Substitutions in a nanobody against an archaeal gag-domain protein

The target was a retrotransposon gag domain-containing protein from an unclassified Candidatus Bathyarchaeota, and the sequence used may be just one domain of it.

Target sequence: MWKARTMPKTGEEVKRFFDCLLERRFSEAERLLENIRRGRLGGEEFKAGYLKALEGMLLSSRSGDERDFLNRASLTPQNLKRYGREFRRIMKMGVKPPFDQGFLSAWMDLISHRLGSQGSPKR

Starting nanobody: QVQLVESGGGLVQAGGSLRLSCAASGFTISGIFVHWYRQAPGKEREWVAAIFSLANFTHYADSVKGRFTISRDNAKNTVYLQMNSLKPEDTAVYYCNVDVDGDDEEDQDYWGQGTQVTVSS

Modelled complex:
Amino acid sequence: MWKARTMPKTGEEVKRFFDCLLERRFSEAERLLENIRRGRLGGEEFKAGYLKALEGMLLSSRSGDERDFLNRASLTPQNLKRYGREFRRIMKMGVKPPFDQGFLSAWMDLISHRLGSQGSPKR
Amino acid sequence: QVQLVESGGGLVQAGGSLRLSCAASGFTISGIFVHWYRQAPGKEREWVAAIFSLANFTHYADSVKGRFTISRDNAKNTVYLQMNSLKPEDTAVYYCNVDVDGDDEEDQDYWGQGTQVTVSS
């Protein structure tokens, strides 16, 4: 049985991954994603769903499509709050298996992270 | 004015396929979530799938995973639901739904009139 006496905080690596996505540091984001894969993140199915979402975010950001959510510079706190409500709405629709819970949680965590980064804008 | 028009429904034998369309006007689908729901006679409306175009996000109800695919064509302002391996229990009126704009207390929830899908055994 694998033991995690001093495991790196997977939550901190996820926050760092989001930073790298938003700053378009994709090689570092890939490295962090590999670290997250090796870390602990809920149960096996939850982790699989969570990772699926992170992988999708990275792929979308790398595409350079300006219509993609992560590539739009003009996203506002109001819009981010609305998107968070939609993800939470979907989470509550029916009984979600752990994979889906993980998948949706990753998106909700990204929204919360971005809102935290914009919570105190300087003028 | 906001309008949603579903099309593409019909009668199909079990195992068959249909593609539904949800054409939107009065707003642009790229910045909002678009949902598909369905309702069989005598049953409550059931959520089927969602797409959020800006994030390339898609998600599905367990009952349709692997069989249904939601997609979009932003140039036509249209969302699609490709339904494969159809089963009699997929028989329902299918609706698309958007929740455009508004503060938390003033959701502007729009529904199309629906398109009938009938799957015979």

The site was largely helical. Target F69, Y83, F87, I90, F103, L104 and W107 offered a hydrophobic surface, alongside the charged target residues R82, R85, E86, R89 and D100. All structures and binding changes described here were computational predictions, not experimental observations.

Numbering runs sequentially along each chain rather than by an antibody scheme. Every substitution was in the binder, and each candidate was built from and compared with the reference, the best design up to that point. Substitutions were carried forward only when a candidate became the reference.

1. The first candidate combined F33H, A50F and F52W. In CDR1, F33 lay against target Y83, E86, F87 and I90; in CDR2, A50 grazed target I90 and F52 met target F69 and Y83. Predicted affinity was much lower. No reliable pose emerged, but a more polar ring at 33 and extra bulk at 50 and 52 may have spoiled the hydrophobic fit.

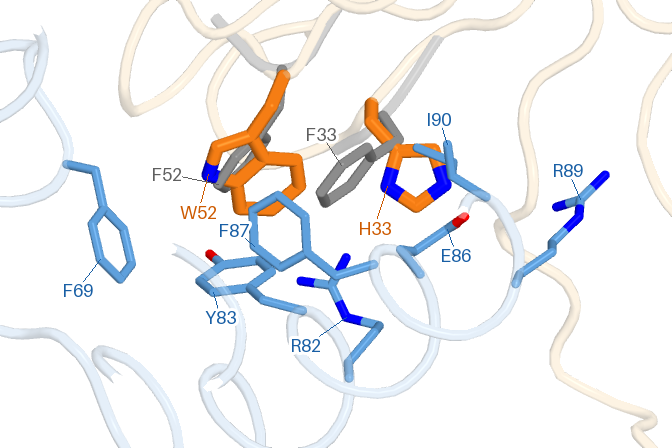
F33H and F52W laid onto the reference pose near target F69, Y83, F87 and I90, with old side chains gray, new ones orange and target residues blue. These views use one predicted model apiece and draw its polar contacts as dashes; the description keeps to bonds found in a majority of the models.

2. Next came I32M, F57W and D104S. Binder F57, in CDR2, sat among target F87, I90, F103, L104 and W107, whereas I32 and D104 only brushed target R82 and R85, respectively. The set was predicted to be strongly deleterious, and the binder could not be placed with confidence. The larger indole may not have fitted the space occupied by phenylalanine.

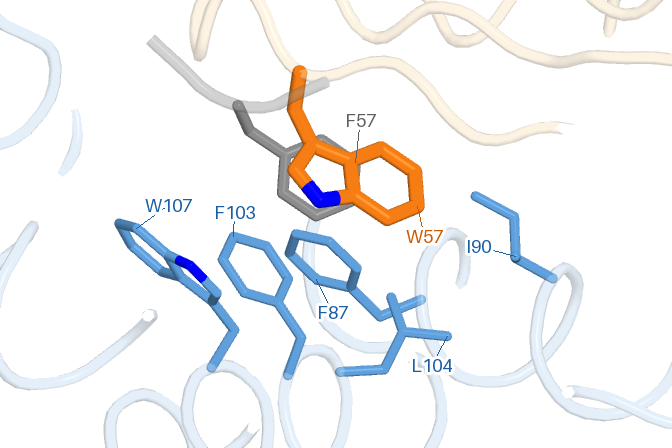
F57W among target F87, I90, F103, L104 and W107.

3. F52Y and F57Y added hydroxyls to the CDR2 rings on the hydrophobic surface, while D99E lengthened a CDR3 acid close to target E86. Together they were predicted to destabilize the complex greatly. The new contacts were uncertain. Burying hydroxyls without partners is costly, and glutamate would have kept a negative charge near the target's acid, so either could have contributed.

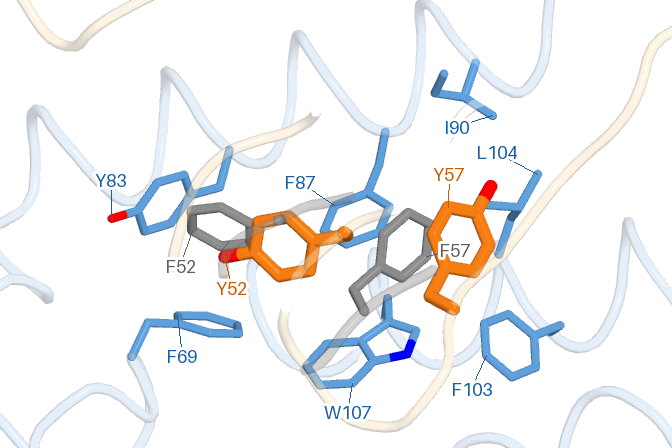
F57Y and F52Y with target F69, Y83, F87, F103 and W107.

4. A50M, T58M and H59L all fell in CDR2. A50 and T58 had marginal contact with target I90 and F103, respectively, and H59 rested on target I90, D100 and L104. Predicted affinity fell sharply, with no dependable pose to inspect. Adding hydrophobic side chains was apparently not enough, perhaps because their shapes did not suit these positions.

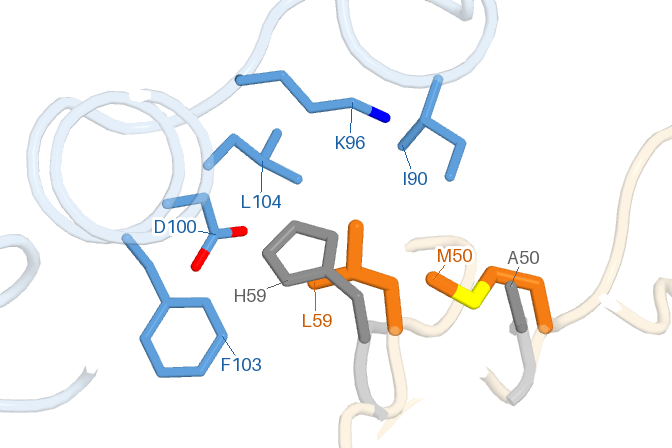
H59L and A50M beside target I90, D100, F103 and L104.

5. F52L was paired with N56R. F52 contacted target F69 and Y83, and N56 scarcely reached target S60. The pair was predicted to stabilize the complex, and this candidate became the reference. L52 kept the same aromatic partners, R56 settled against target S60, and the backbone of binder G31 gained a hydrogen bond to target Y83. The smaller leucine may have eased the fit while arginine extended the loop's reach, though their effects were not separated.

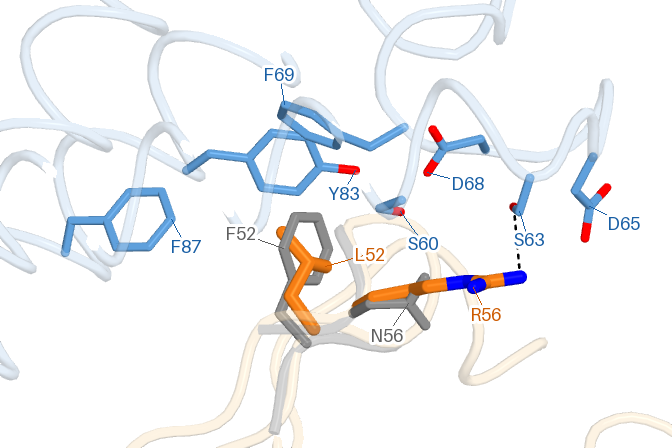
N56R and F52L with target S60, F69 and Y83.

6. This candidate carried R56G, D101E and D107E. R56 lay on target S60; in CDR3, D101 grazed target R82 and D107 formed a salt bridge with target R85. Predicted affinity was lower. E101 gained a hydrogen bond to target Q78 and a salt bridge to target R82, and E107 kept its bridge, but G56 made no lasting contact. Lost packing or a more flexible CDR2 may have outweighed the polar gains.

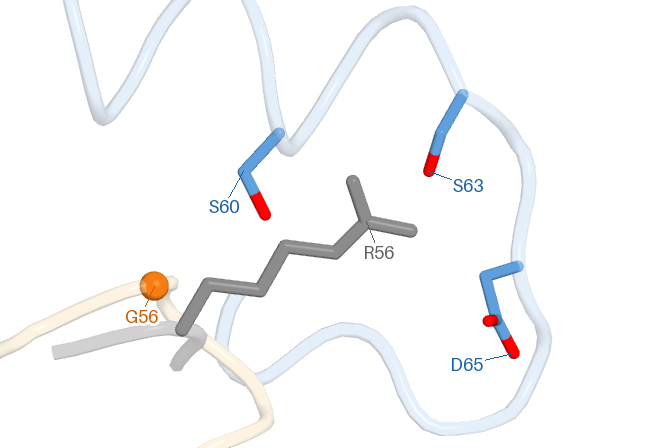
R56G near target S60, S63 and D65.

7. R56F, F57R and T58D changed consecutive CDR2 residues. R56 touched target S60, F57 occupied the hydrophobic patch around target F103 and W107, and T58 skimmed target F103. The combination was predicted to be highly deleterious and gave no trustworthy pose. Putting a charge in the nonpolar surroundings of binder F57 was a plausible cause.

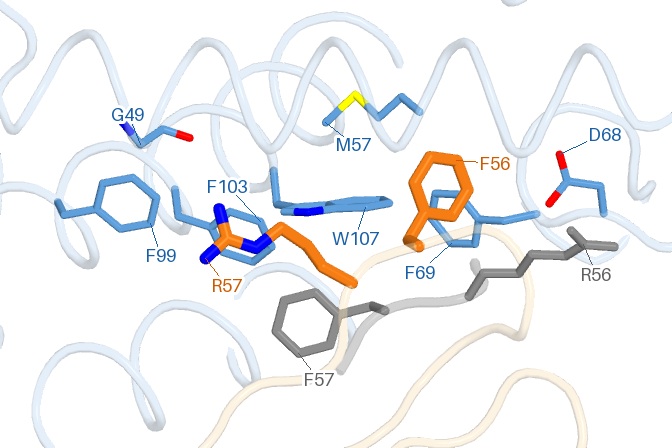
R56F and F57R laid onto the reference pose near target F69, F103 and W107.

8. G31K and D107E altered the glycine whose backbone bonded to target Y83 and the aspartate paired with target R85. They were predicted to destabilize the complex. The pose shifted, and neither new side chain held a steady contact. Binder F33 left target Y83 and F87 and picked up target R89, binder L52 gained target E86 and F87, and binder H35 lost its hydrogen bond to target E86. Lysine may have been hard to accommodate near the target's arginines.

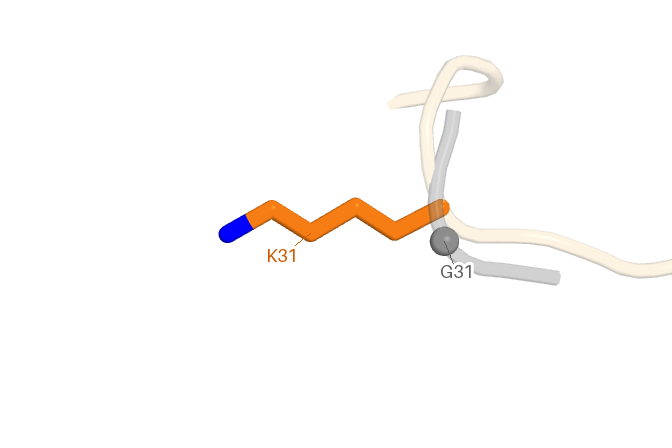
G31K, with the old binder laid onto the new pose and no target residue close enough to draw.

9. H59Y came with D101Q and D104E. H59 leaned on target D100 and L104, D101 lightly touched target R82, and binder D104 had no consistent partner. Predicted affinity was far lower, and the binding geometry was unresolved. Tyrosine may have been too large at 59, or removing a negative charge near target R82 may have mattered.

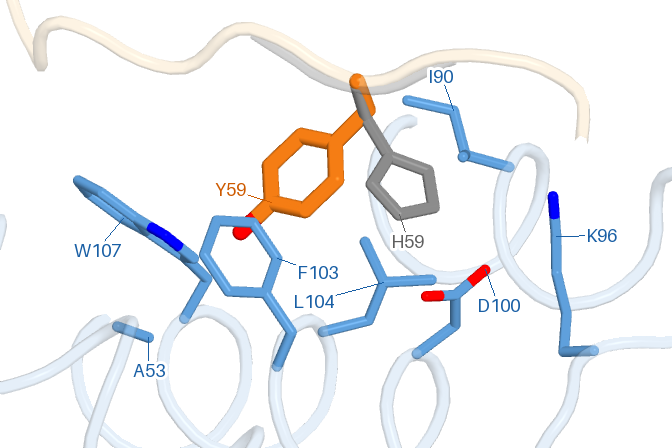
H59Y laid onto the reference pose near target I90, D100, F103 and L104.

10. F33D, L54I and D107S were tried together. F33 covered target Y83, E86, F87 and I90. In CDR2, L54 contacted target D68, F69 and R72, with a main-chain hydrogen bond to that F69, while binder D107 paired with target R85. A large destabilization was predicted, without a credible pose. Aspartate at 33 would have traded aromatic packing for a like charge beside target E86, and serine could not have kept the salt bridge.

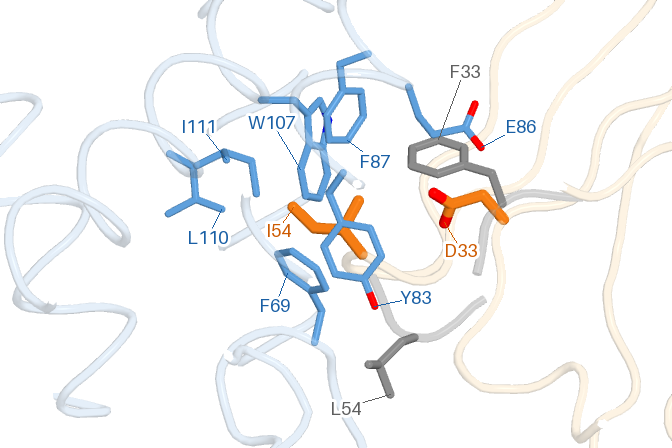
L54I and F33D laid onto the reference pose near target F69, Y83, E86 and F87.

11. I32V, L52K and R56S followed. I32 brushed target R82, L52 lay against target F69 and Y83, and R56 met target S60. These substitutions were predicted to be severely deleterious. No new contacts could be assigned reliably, but lysine probably suited the aromatic surface poorly, and serine lacked arginine's reach.

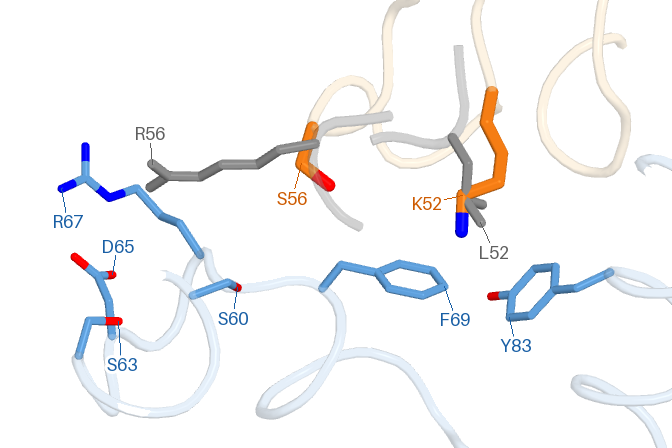
R56S and L52K with target S60, F69 and Y83.

12. This candidate combined A55L, D99I and E105G. A55, in CDR2, touched target F69 and W107; D99 bridged to target R89 but sat near the like charge of target E86; E105 had no steady partner. Predicted affinity was higher, making this the new reference. L55 reached target L75, Y83 and W107, and I99 lay against target R89. Binder L54 moved onto target L75 and Y83, giving up its packing and backbone bond with target F69. Fuller hydrophobic packing and relief of charge repulsion may have more than repaid the lost salt bridge.

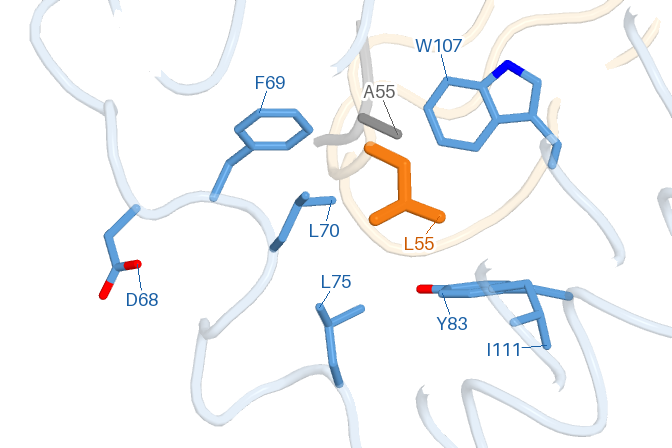
A55L among target F69, L75, Y83 and W107.

13. G31L, L52F and D107A were introduced next. The G31 backbone bonded to target R82 and Y83, L52 touched target Y83, and D107 paired with target R85. The candidate was predicted to destabilize the complex substantially. L31 only grazed the former partners, A107 lost the bridge, and F52 still met target Y83. Binder L55 exchanged target L75 and Y83 for target F69. The loss of polar contacts and the disturbed CDR2 packing could both have been responsible.

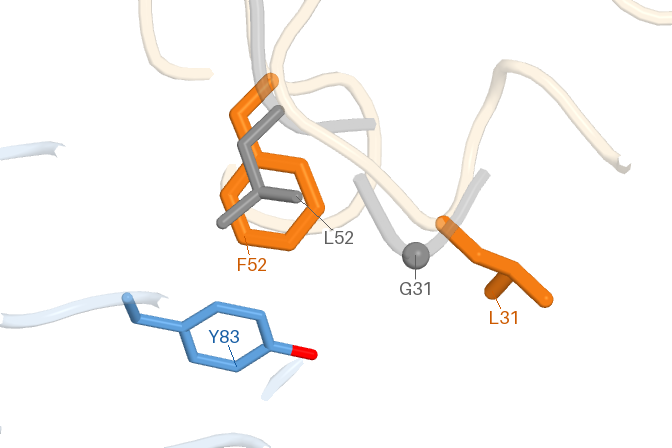
G31L and L52F beside target Y83.

14. S30I and G31N in CDR1 were joined by L54A. S30 had no regular contact, G31 bonded through its backbone to target R82 and Y83, and L54 lay on target R72, L75 and Y83. The set was predicted to be beneficial and became the reference. N31 hydrogen-bonded to target S74 and Y83, rested against target S74 and N79, and kept the backbone bond to target R82. I30 stayed unengaged and A54 made only glancing contacts. Binder I32 gained target R82, and binder L55 traded target L75 for target F87. Asparagine's polar network was a likely contributor, although the smaller alanine may also have let the loops settle.

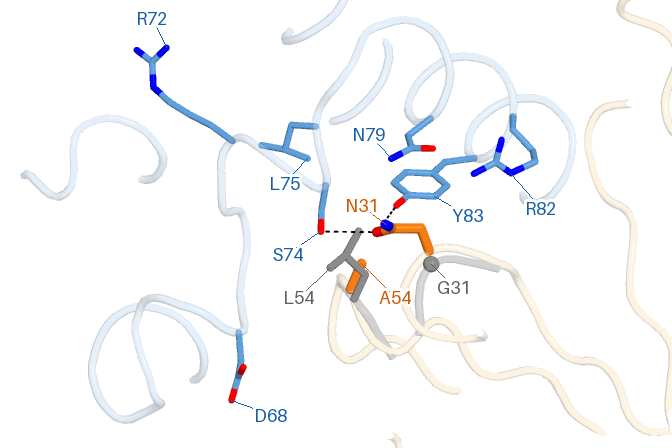
L54A and G31N with target R72, S74, L75, N79, R82 and Y83.

15. L52D and D107E replaced a leucine on target Y83 and an aspartate that by then bridged target R85 and R89. Predicted affinity dropped steeply. D52 remained against target Y83 and E107 kept the bridges, but binder N31 lost its hydrogen bond to target Y83 and its contact with target N79, and binder I32 left target R82. A carboxylate on the aromatic surface may have been costly to desolvate and unsettled CDR1.

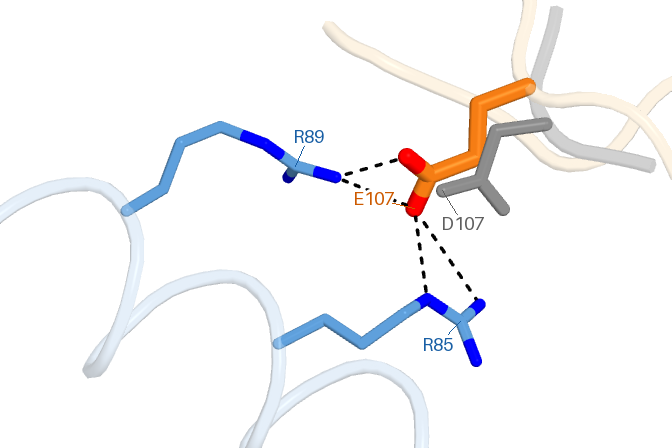
D107E with target R85 and R89.

16. F33R was paired with L52P. Both original residues touched target Y83, and F33 also met target E86, F87 and I90. The pair was predicted to be strongly deleterious, and no convincing pose was found. Arginine would have brought charge into a largely hydrophobic contact, while proline may have distorted the CDR2 backbone.

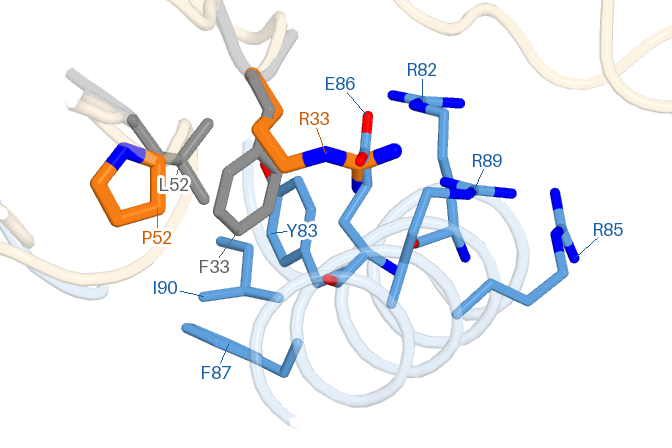
F33R and L52P laid onto the reference pose near target Y83, E86, F87 and I90.

17. This candidate carried N31H, F33L and D101T. N31 bonded to target S74, R82 and Y83, F33 covered target Y83, E86, F87 and I90, and D101 had come to bond with target Q78 and bridge target R82 and R85. Predicted affinity was much lower. H31 touched target A73 and S74 but hydrogen-bonded only through its backbone, L33 retained only target E86, and T101 hardly reached target R82. Binder I99 also lost target R89. Thinner packing and missing salt bridges probably acted together.

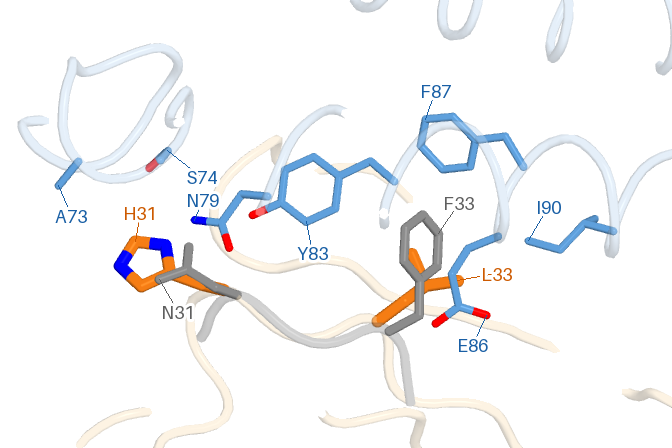
N31H and F33L with target S74, N79, Y83, E86, F87 and I90.

The best design overall was candidate 14, with far higher predicted affinity than the start and a confidently modelled interface. It carried S30I, G31N, F52L, L54A, A55L, N56R, D99I and E105G.

Final nanobody: QVQLVESGGGLVQAGGSLRLSCAASGFTIINIFVHWYRQAPGKEREWVAAILSALRFTHYADSVKGRFTISRDNAKNTVYLQMNSLKPEDTAVYYCNVIVDGDDGEDQDYWGQGTQVTVSS

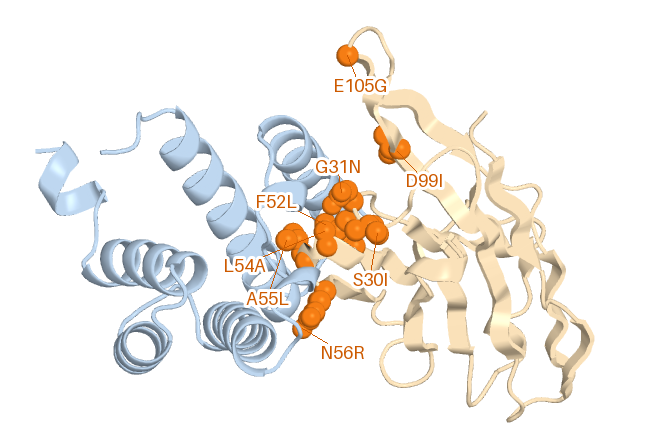
The whole final complex, with the target pale blue, the binder pale orange and side chains that differ from the start as orange spheres.

Because substitutions always came in groups, the preference at any one position remained an inference. The predictions favored a hydrophobic center built on binder F33 and F57, which between them covered target Y83, F87, I90, F103, L104 and W107. Leucines at binder 52 and 55 added to that packing, and framework W47 covered target I90 and M93. Binder H35 bonded to target E86, while binder H59 and K65 engaged target D100.

Around this center, the predictions favored a compact hydrogen-bonding asparagine at binder 31, an arginine at 56 reaching the backbone of target S60, and a nonpolar residue at 99 in place of an acid near target E86. Aspartates at binder 101 and 107 complemented target R82, R85 and R89, and alanine sufficed at binder 54. The predictions disfavored candidates that replaced F33, F57 or H59, even with other aromatics, enlarged A50, put a charge or proline at 52, placed lysine, leucine or histidine at 31, or gave up R56, D101 or D107.